# A nanobody against an Aliivibrio DUF413 protein

The starting design is a nanobody that rests mainly on its CDR3 and CDR1 loops against a DUF413 domain-containing protein from Aliivibrio. Every structure and binding effect here comes from computation, not measurement.

Target sequence: MRRSVRFYDDNNFPNGFIYHGFSVEEAAILDNYGLTMKGLLDGSLIPESDEEKSFLVGVKNEDKSISLFVQCWLKYYDKL

Starting nanobody: QVQLQESGGGLVQAGGSLKLSCTASGLLSRINALGWFRQIARKKREFVASIIINNGKTNYLDSVKGRFIISRDDAKNTLYLQMNSLKPEDTAVYYCAAPLVVLDVGDAESYNYWGQGTQVTVSS

Co-folded model of the target and the binder:
């Protein structure tokens, strides 16, 4: 999974993810990979690795067992 | 959860027009594209048109291109399909659909959320 510049969603999660029911690990995943995950899902980024391809399959099928990225992103969706 | 509801179907003479609507509700932040599909009796759902939300890019089935126009009203969370110059071959149940992931917008298996469908019947 490609690291990105920090992902912010202050409109939905003021002051960052840690204050809104995400663990430290989950908040770090969103902070460091959230823009990559968003771009893969909306079609603006082409997947470059098996991990990124697996992420897309995991989200498409709502399969949290695929990776922590899938779990974290589906949790993010559930809180929007 | 995303809920989709189609409306605007009905009976129309060949050469006529109909406008379908699809109202979306629920967790709409997860929706990055919207599509129309149709199902002619006992066949697989056929792609009709799609729109990608972030850039407005549209795609059409070749046989409807120039006759059907997909559009969206963000303020109402409503997708439209304007159908002009209707033919008996356009008779089908029309479905609104949305994917979780924007991959292949023409493939019904890429779509996670589906409406109940609205019948369009075009008589000769």

Numbering runs sequentially along each chain, without an antibody scheme. In CDR3, V101 nestles among target L41, L56, V59 and K60, flanked by L100 on target V59 and E62, and V102 on target D42 and G43. In CDR1, R30 forms a salt bridge with target D78 and meets target Y77 through packing and a hydrogen bond to its backbone.

All changes are in the nanobody. Each mutant is built on, and compared with, the best design so far, called the reference.

## The rim around target D42

What does N54V do in CDR2, where asparagine only grazes target D42? It is predicted to be helpful, and becomes the reference. Valine packs against D42, perhaps because its compact, branched side chain fits there without burying a polar amide.

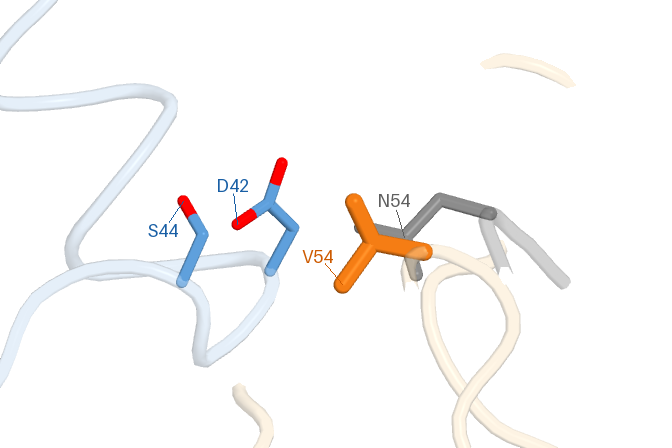
N54V near target D42 and S44, with the old side chain gray, the new one orange and target residues blue. Here and below, any dashes link polar atoms that lie close in one sampled model; the text goes by what most predictions agree on, which may be fewer bonds.

How about R30Y+V54R+E109W, replacing the partner of target Y77 and D78, the valine on target D42, and a CDR3 glutamate brushing target K60? The predicted effect is negative. The nanobody shifts: Y30 lies against target W73, Y76, Y77 and L80, R54 hydrogen-bonds to the target G43 backbone, and W109 still only brushes K60. These contacts may not repay the lost salt bridge and V102's lost packing on G43.

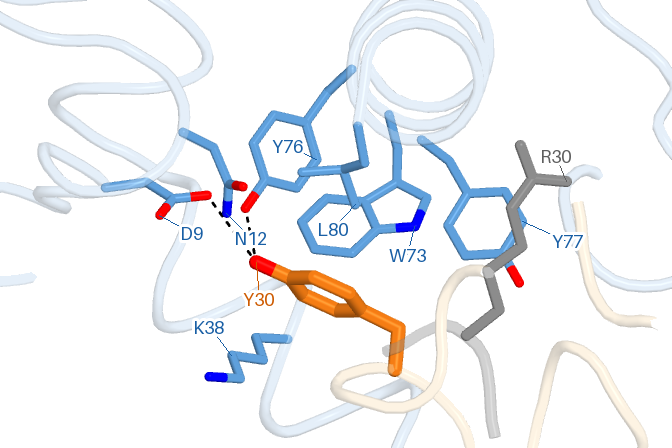
R30Y with target residues including W73, Y76, Y77 and L80.

## CDR3 and its neighbouring loops

Can the site take L27P+L100I+V101F? L27 in CDR1 skims target L80, L100 now rests on target E62, and V101 occupies the patch around target L41 and L56. The mutant is predicted to be very harmful, with no reliable placement on the target. Phenylalanine may overfill the patch, though either other change could be responsible.

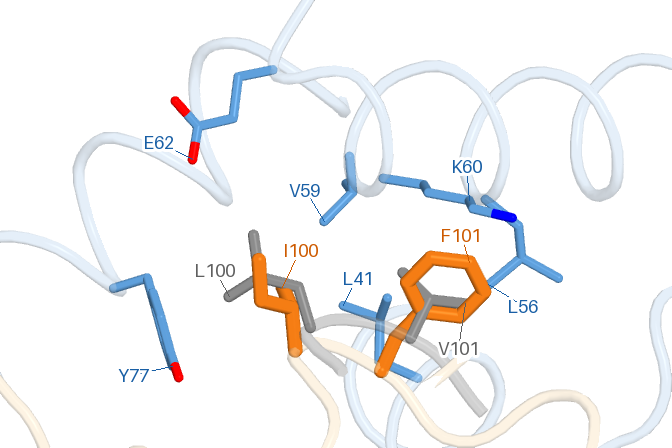
V101F and L100I with target L41, L56, V59, K60, E62 and Y77.

What follows from I31F+V54A+N112D? I31 in CDR1 has no steady partner, V54 touches target D42, and N112 in CDR3 hydrogen-bonds to the target K60 backbone. The predicted effect is strongly negative, and no dependable complex emerges. Aspartate cannot donate a hydrogen bond as asparagine does, which is one possible cause.

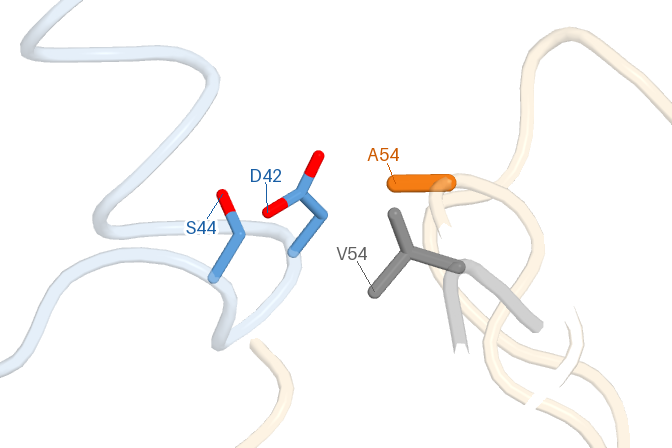
V54A beside target D42 and S44.

Suppose those contacts with target D42 and K60 are altered through V54A+G106Q+N112S, which also replaces a CDR3 glycine with no steady contact? This is predicted to be highly harmful, leaving the binding position uncertain. Serine may fall short of K60, or the loop may need glycine's flexibility.

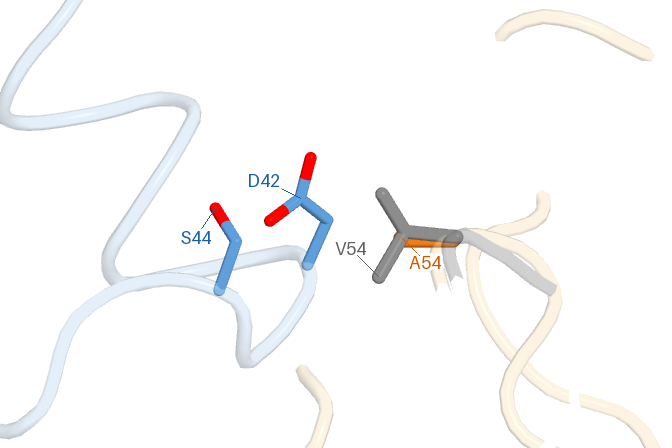
V54A next to target D42 and S44.

Is there room for aromatics in R30F+V102Y+S110W? R30 pairs with target D78, S110 in CDR3 skims target K60, and V102 packs on target D42 and G43 while sharing a backbone hydrogen bond with target L41. The predicted effect is sharply negative, without a trustworthy model. Crowding and loss of the salt bridge are both plausible.

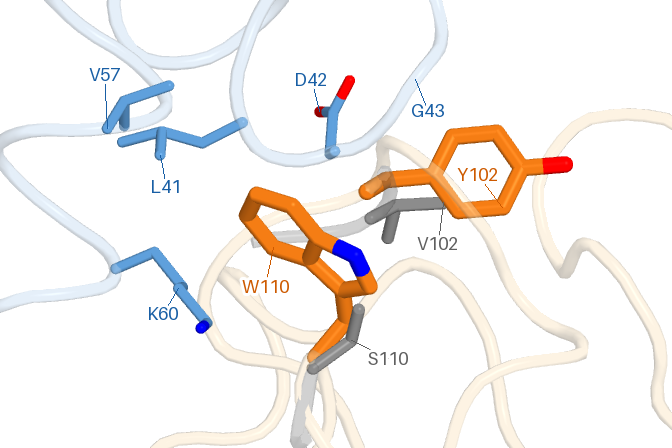
V102Y and S110W with target L41, D42, G43, V57 and K60.

What of V54I+L100P+S110E, at positions on target D42, on E62 and at the fringe of K60, respectively? It is predicted to be very harmful, and the nanobody finds no convincing seat. Proline restricts the backbone and might distort CDR3 just before V101.

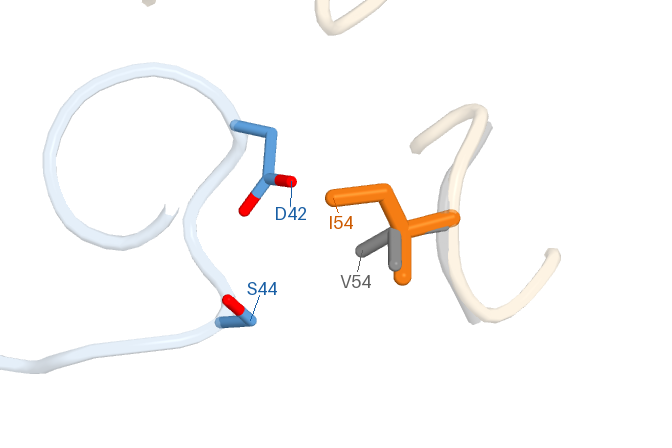
V54I laid onto the earlier design's pose, near target D42 and S44.

Where does R30G+L100F+V102L lead, replacing residues that touch target Y77 and D78, E62, and L41 through G43? The predicted effect is negative. In a shifted pose, the backbones of G30 and F100 hydrogen-bond to target K60, and L102 reaches target I46. Despite further new contacts, V101 leaves target L41 and V59, and N112 loses its hydrogen bond, suggesting that the original seating matters more.

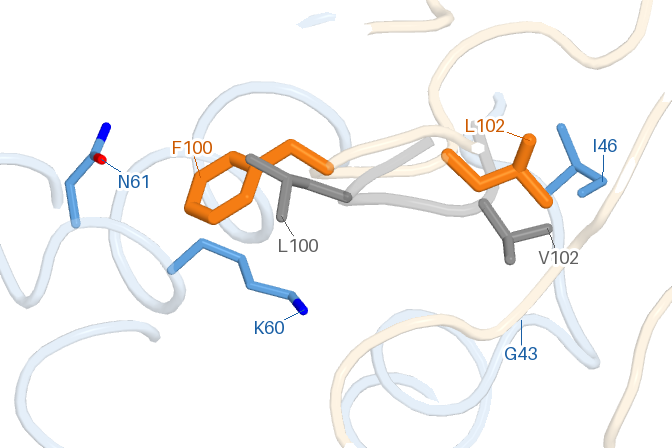
V102L and L100F near target G43, I46, K60 and N61, with the old binder laid onto the new pose.

And L100G alone, removing the side chain that rests on target E62? It is predicted to be severely harmful, with no credible bound arrangement. Leucine probably supplies packing and helps shape CDR3, whereas glycine leaves a gap and loosens the backbone.

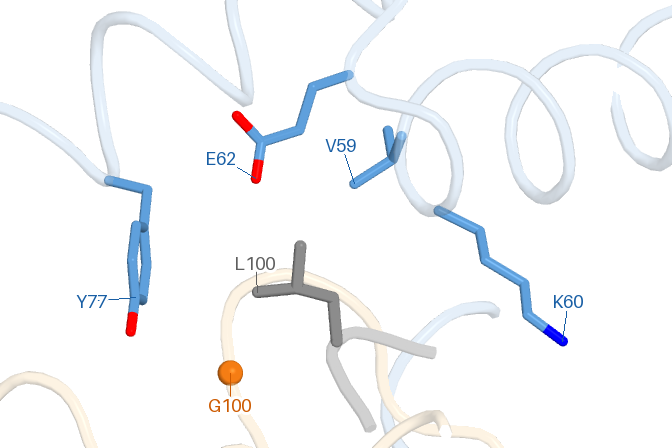
L100G with target V59, K60, E62 and Y77.

## Loop positions off the contact surface

Does A108P matter, at a CDR3 alanine with no steady target contact? It is predicted to be harmless but no real gain, so the reference stays. Proline makes no lasting contact either, and the loop apparently accommodates its ring.

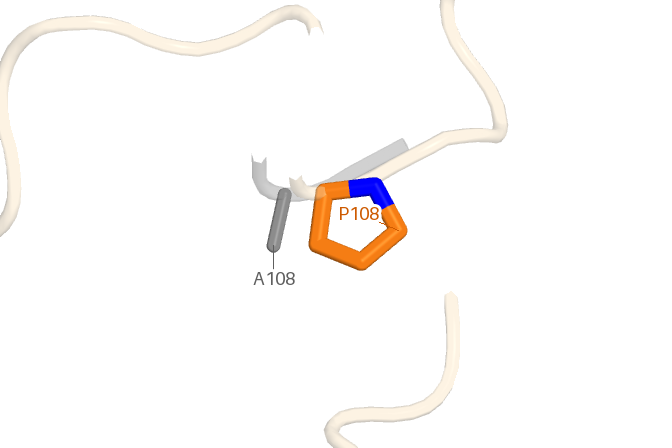
A108P, with no target residue close enough to draw.

What about K57A, at a CDR2 lysine that likewise lacks a steady partner? The predicted effect is neutral, and it is not kept. Alanine also stays clear of the target, so the charge seems dispensable.

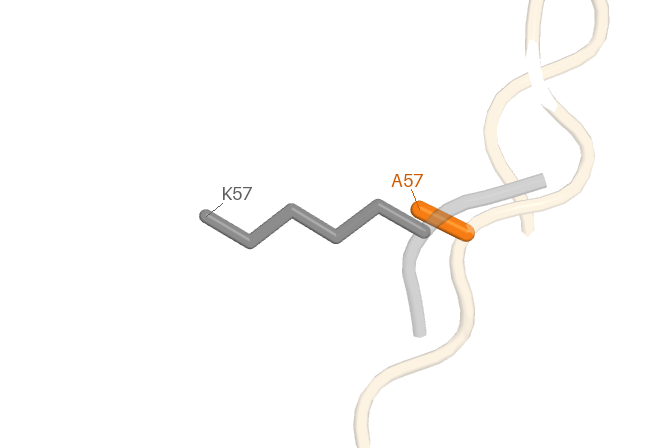
K57A, with no target residue in drawing range.

How does G56S+P99A+A108P fare, when none of these CDR2 and CDR3 residues steadily touches the target? The predicted effect is strongly positive, and this becomes the reference. The new residues make no steady contacts themselves, but nanobody N32 gains packing on target L41, and L103 on target K60. The loops may settle into a better shape. Since A108P alone made little difference, the gain probably involves G56S, P99A or the combination.

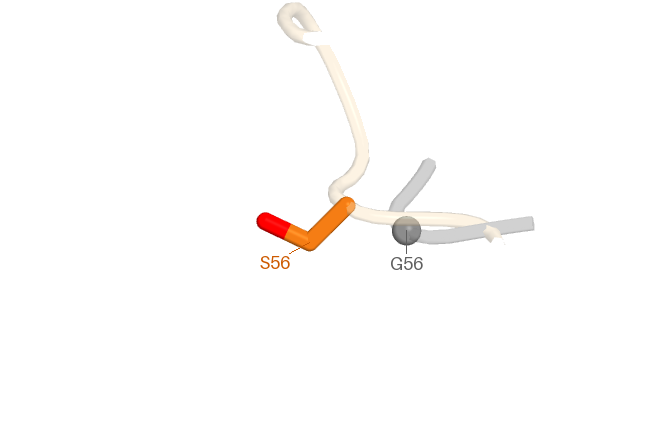
G56S, with no target residue near enough to show.

## Around target D42, K60 and Y77

What happens with R30A+V54F+V102I, changing the partner of target Y77 and D78 and both valines on target D42? It is predicted to be very harmful. A30 still packs on Y77 but loses arginine's polar contacts, while F54 reaches target S44. I102 retains D42 but loses the hydrogen bond to target L41 and the packing on G43. These losses probably outweigh new CDR1 contacts with target Y77, L80 and L41.

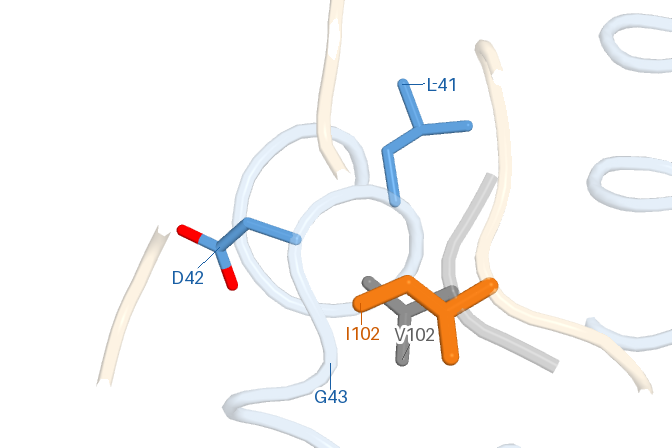
V102I with target L41, D42 and G43.

What comes of I53T+V54A+A99L, where only V54 has a steady contact, with target D42? The predicted effect is strongly negative. A54 still touches D42, and T53 and L99 find no steady partner. Nanobody R30 gains a salt bridge with target E62 but loses its hydrogen bond to target Y77, and L103 leaves target K60. The loops may have rearranged, though the contacts do not clearly explain so large a drop.

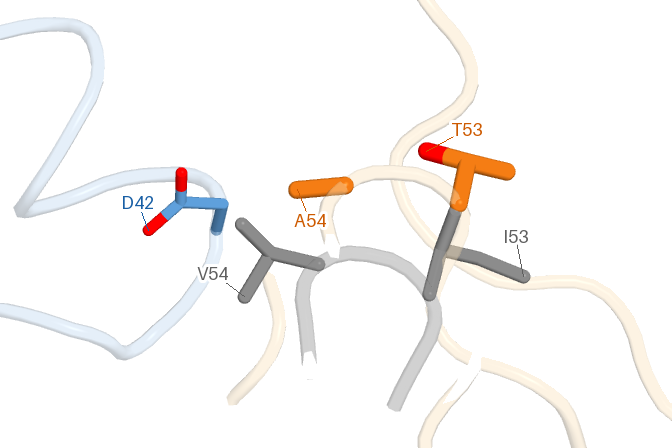
V54A and I53T near target D42.

Can E109P be accommodated, where glutamate's backbone now hydrogen-bonds to target K60? It is predicted to be harmless, without displacing the reference. The bond persists, presumably through the carbonyl oxygen that proline retains.

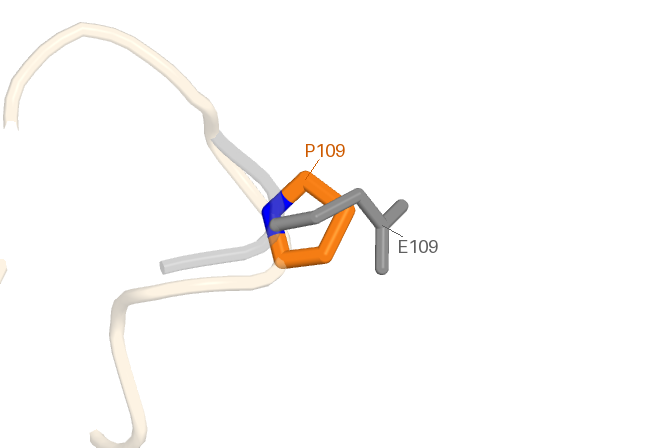
E109P, with no target residue close enough to appear.

How does the site respond to R30Y+V101I+V102K, replacing the partner of target D78 and both CDR3 valines at target L41? The predicted effect is heavily negative, and no reliable complex forms in the model. The salt bridge cannot survive, and the larger CDR3 side chains may fit poorly.

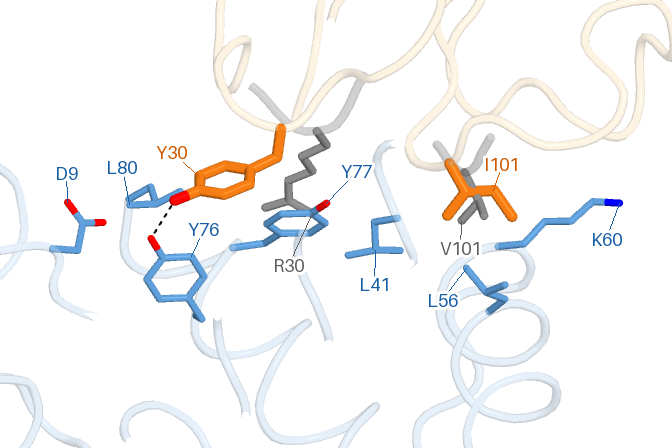
V101I and R30Y with target residues including L41, L56, K60, Y76 and Y77.

Does S110I alter anything, where serine just skims target K60? Its predicted effect is negligible, and it is not carried forward. Isoleucine also only skims K60. Nanobody L103 loses its packing there, suggesting that this contact alone is not decisive.

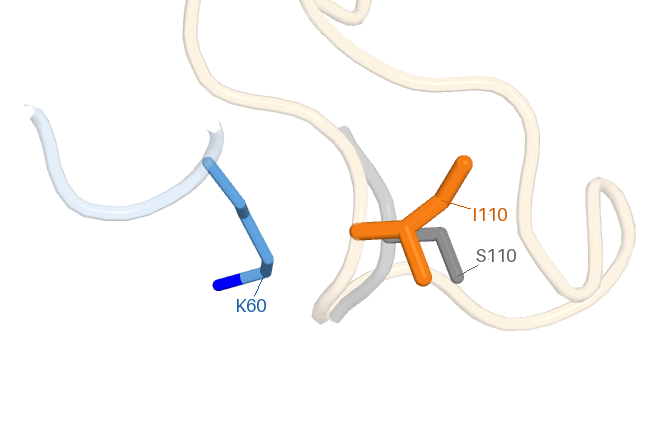
S110I beside target K60.

## What this target wants

The best design overall carries N54V+G56S+P99A+A108P. It has a confidently modelled interface and is predicted to be far better than the start.

Final nanobody: QVQLQESGGGLVQAGGSLKLSCTASGLLSRINALGWFRQIARKKREFVASIIIVNSKTNYLDSVKGRFIISRDDAKNTLYLQMNSLKPEDTAVYYCAAALVVLDVGDPESYNYWGQGTQVTVSS

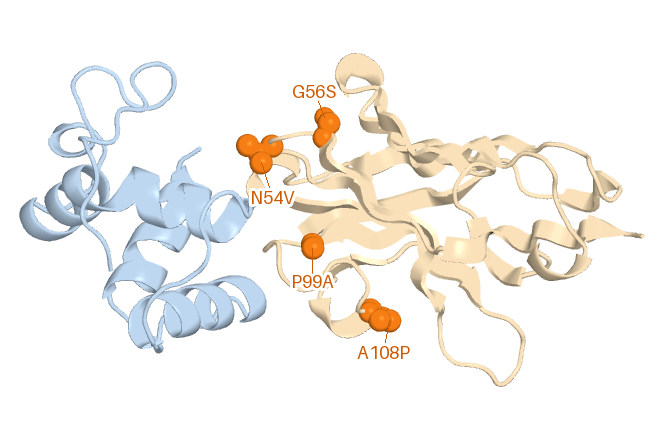
The final complex, with the target pale blue, the binder pale orange and side chains that differ from the start as orange spheres.

The predictions favor a compact hydrophobic CDR3: leucine at 100 on target E62, valine at 101 among target L41, L56, V59 and K60, and valine at 102 with its backbone bonded to target L41. Around this core they favor arginine at 30 for target Y77 and D78, valine at 54 for target D42, and a hydrogen-bond donor such as asparagine at 112 for the target K60 backbone. Only the preferences at 54 and 100 are supported by single changes; the rest are inferred from combinations.

Away from the contacts, the predictions favor S56, A99 and P108 together, while positions 57, 109 and 110 tolerate the single changes tried. They argue against removing the side chain at 100 and, less certainly, against enlarging 101 or 102 or giving up the salt bridge at 30.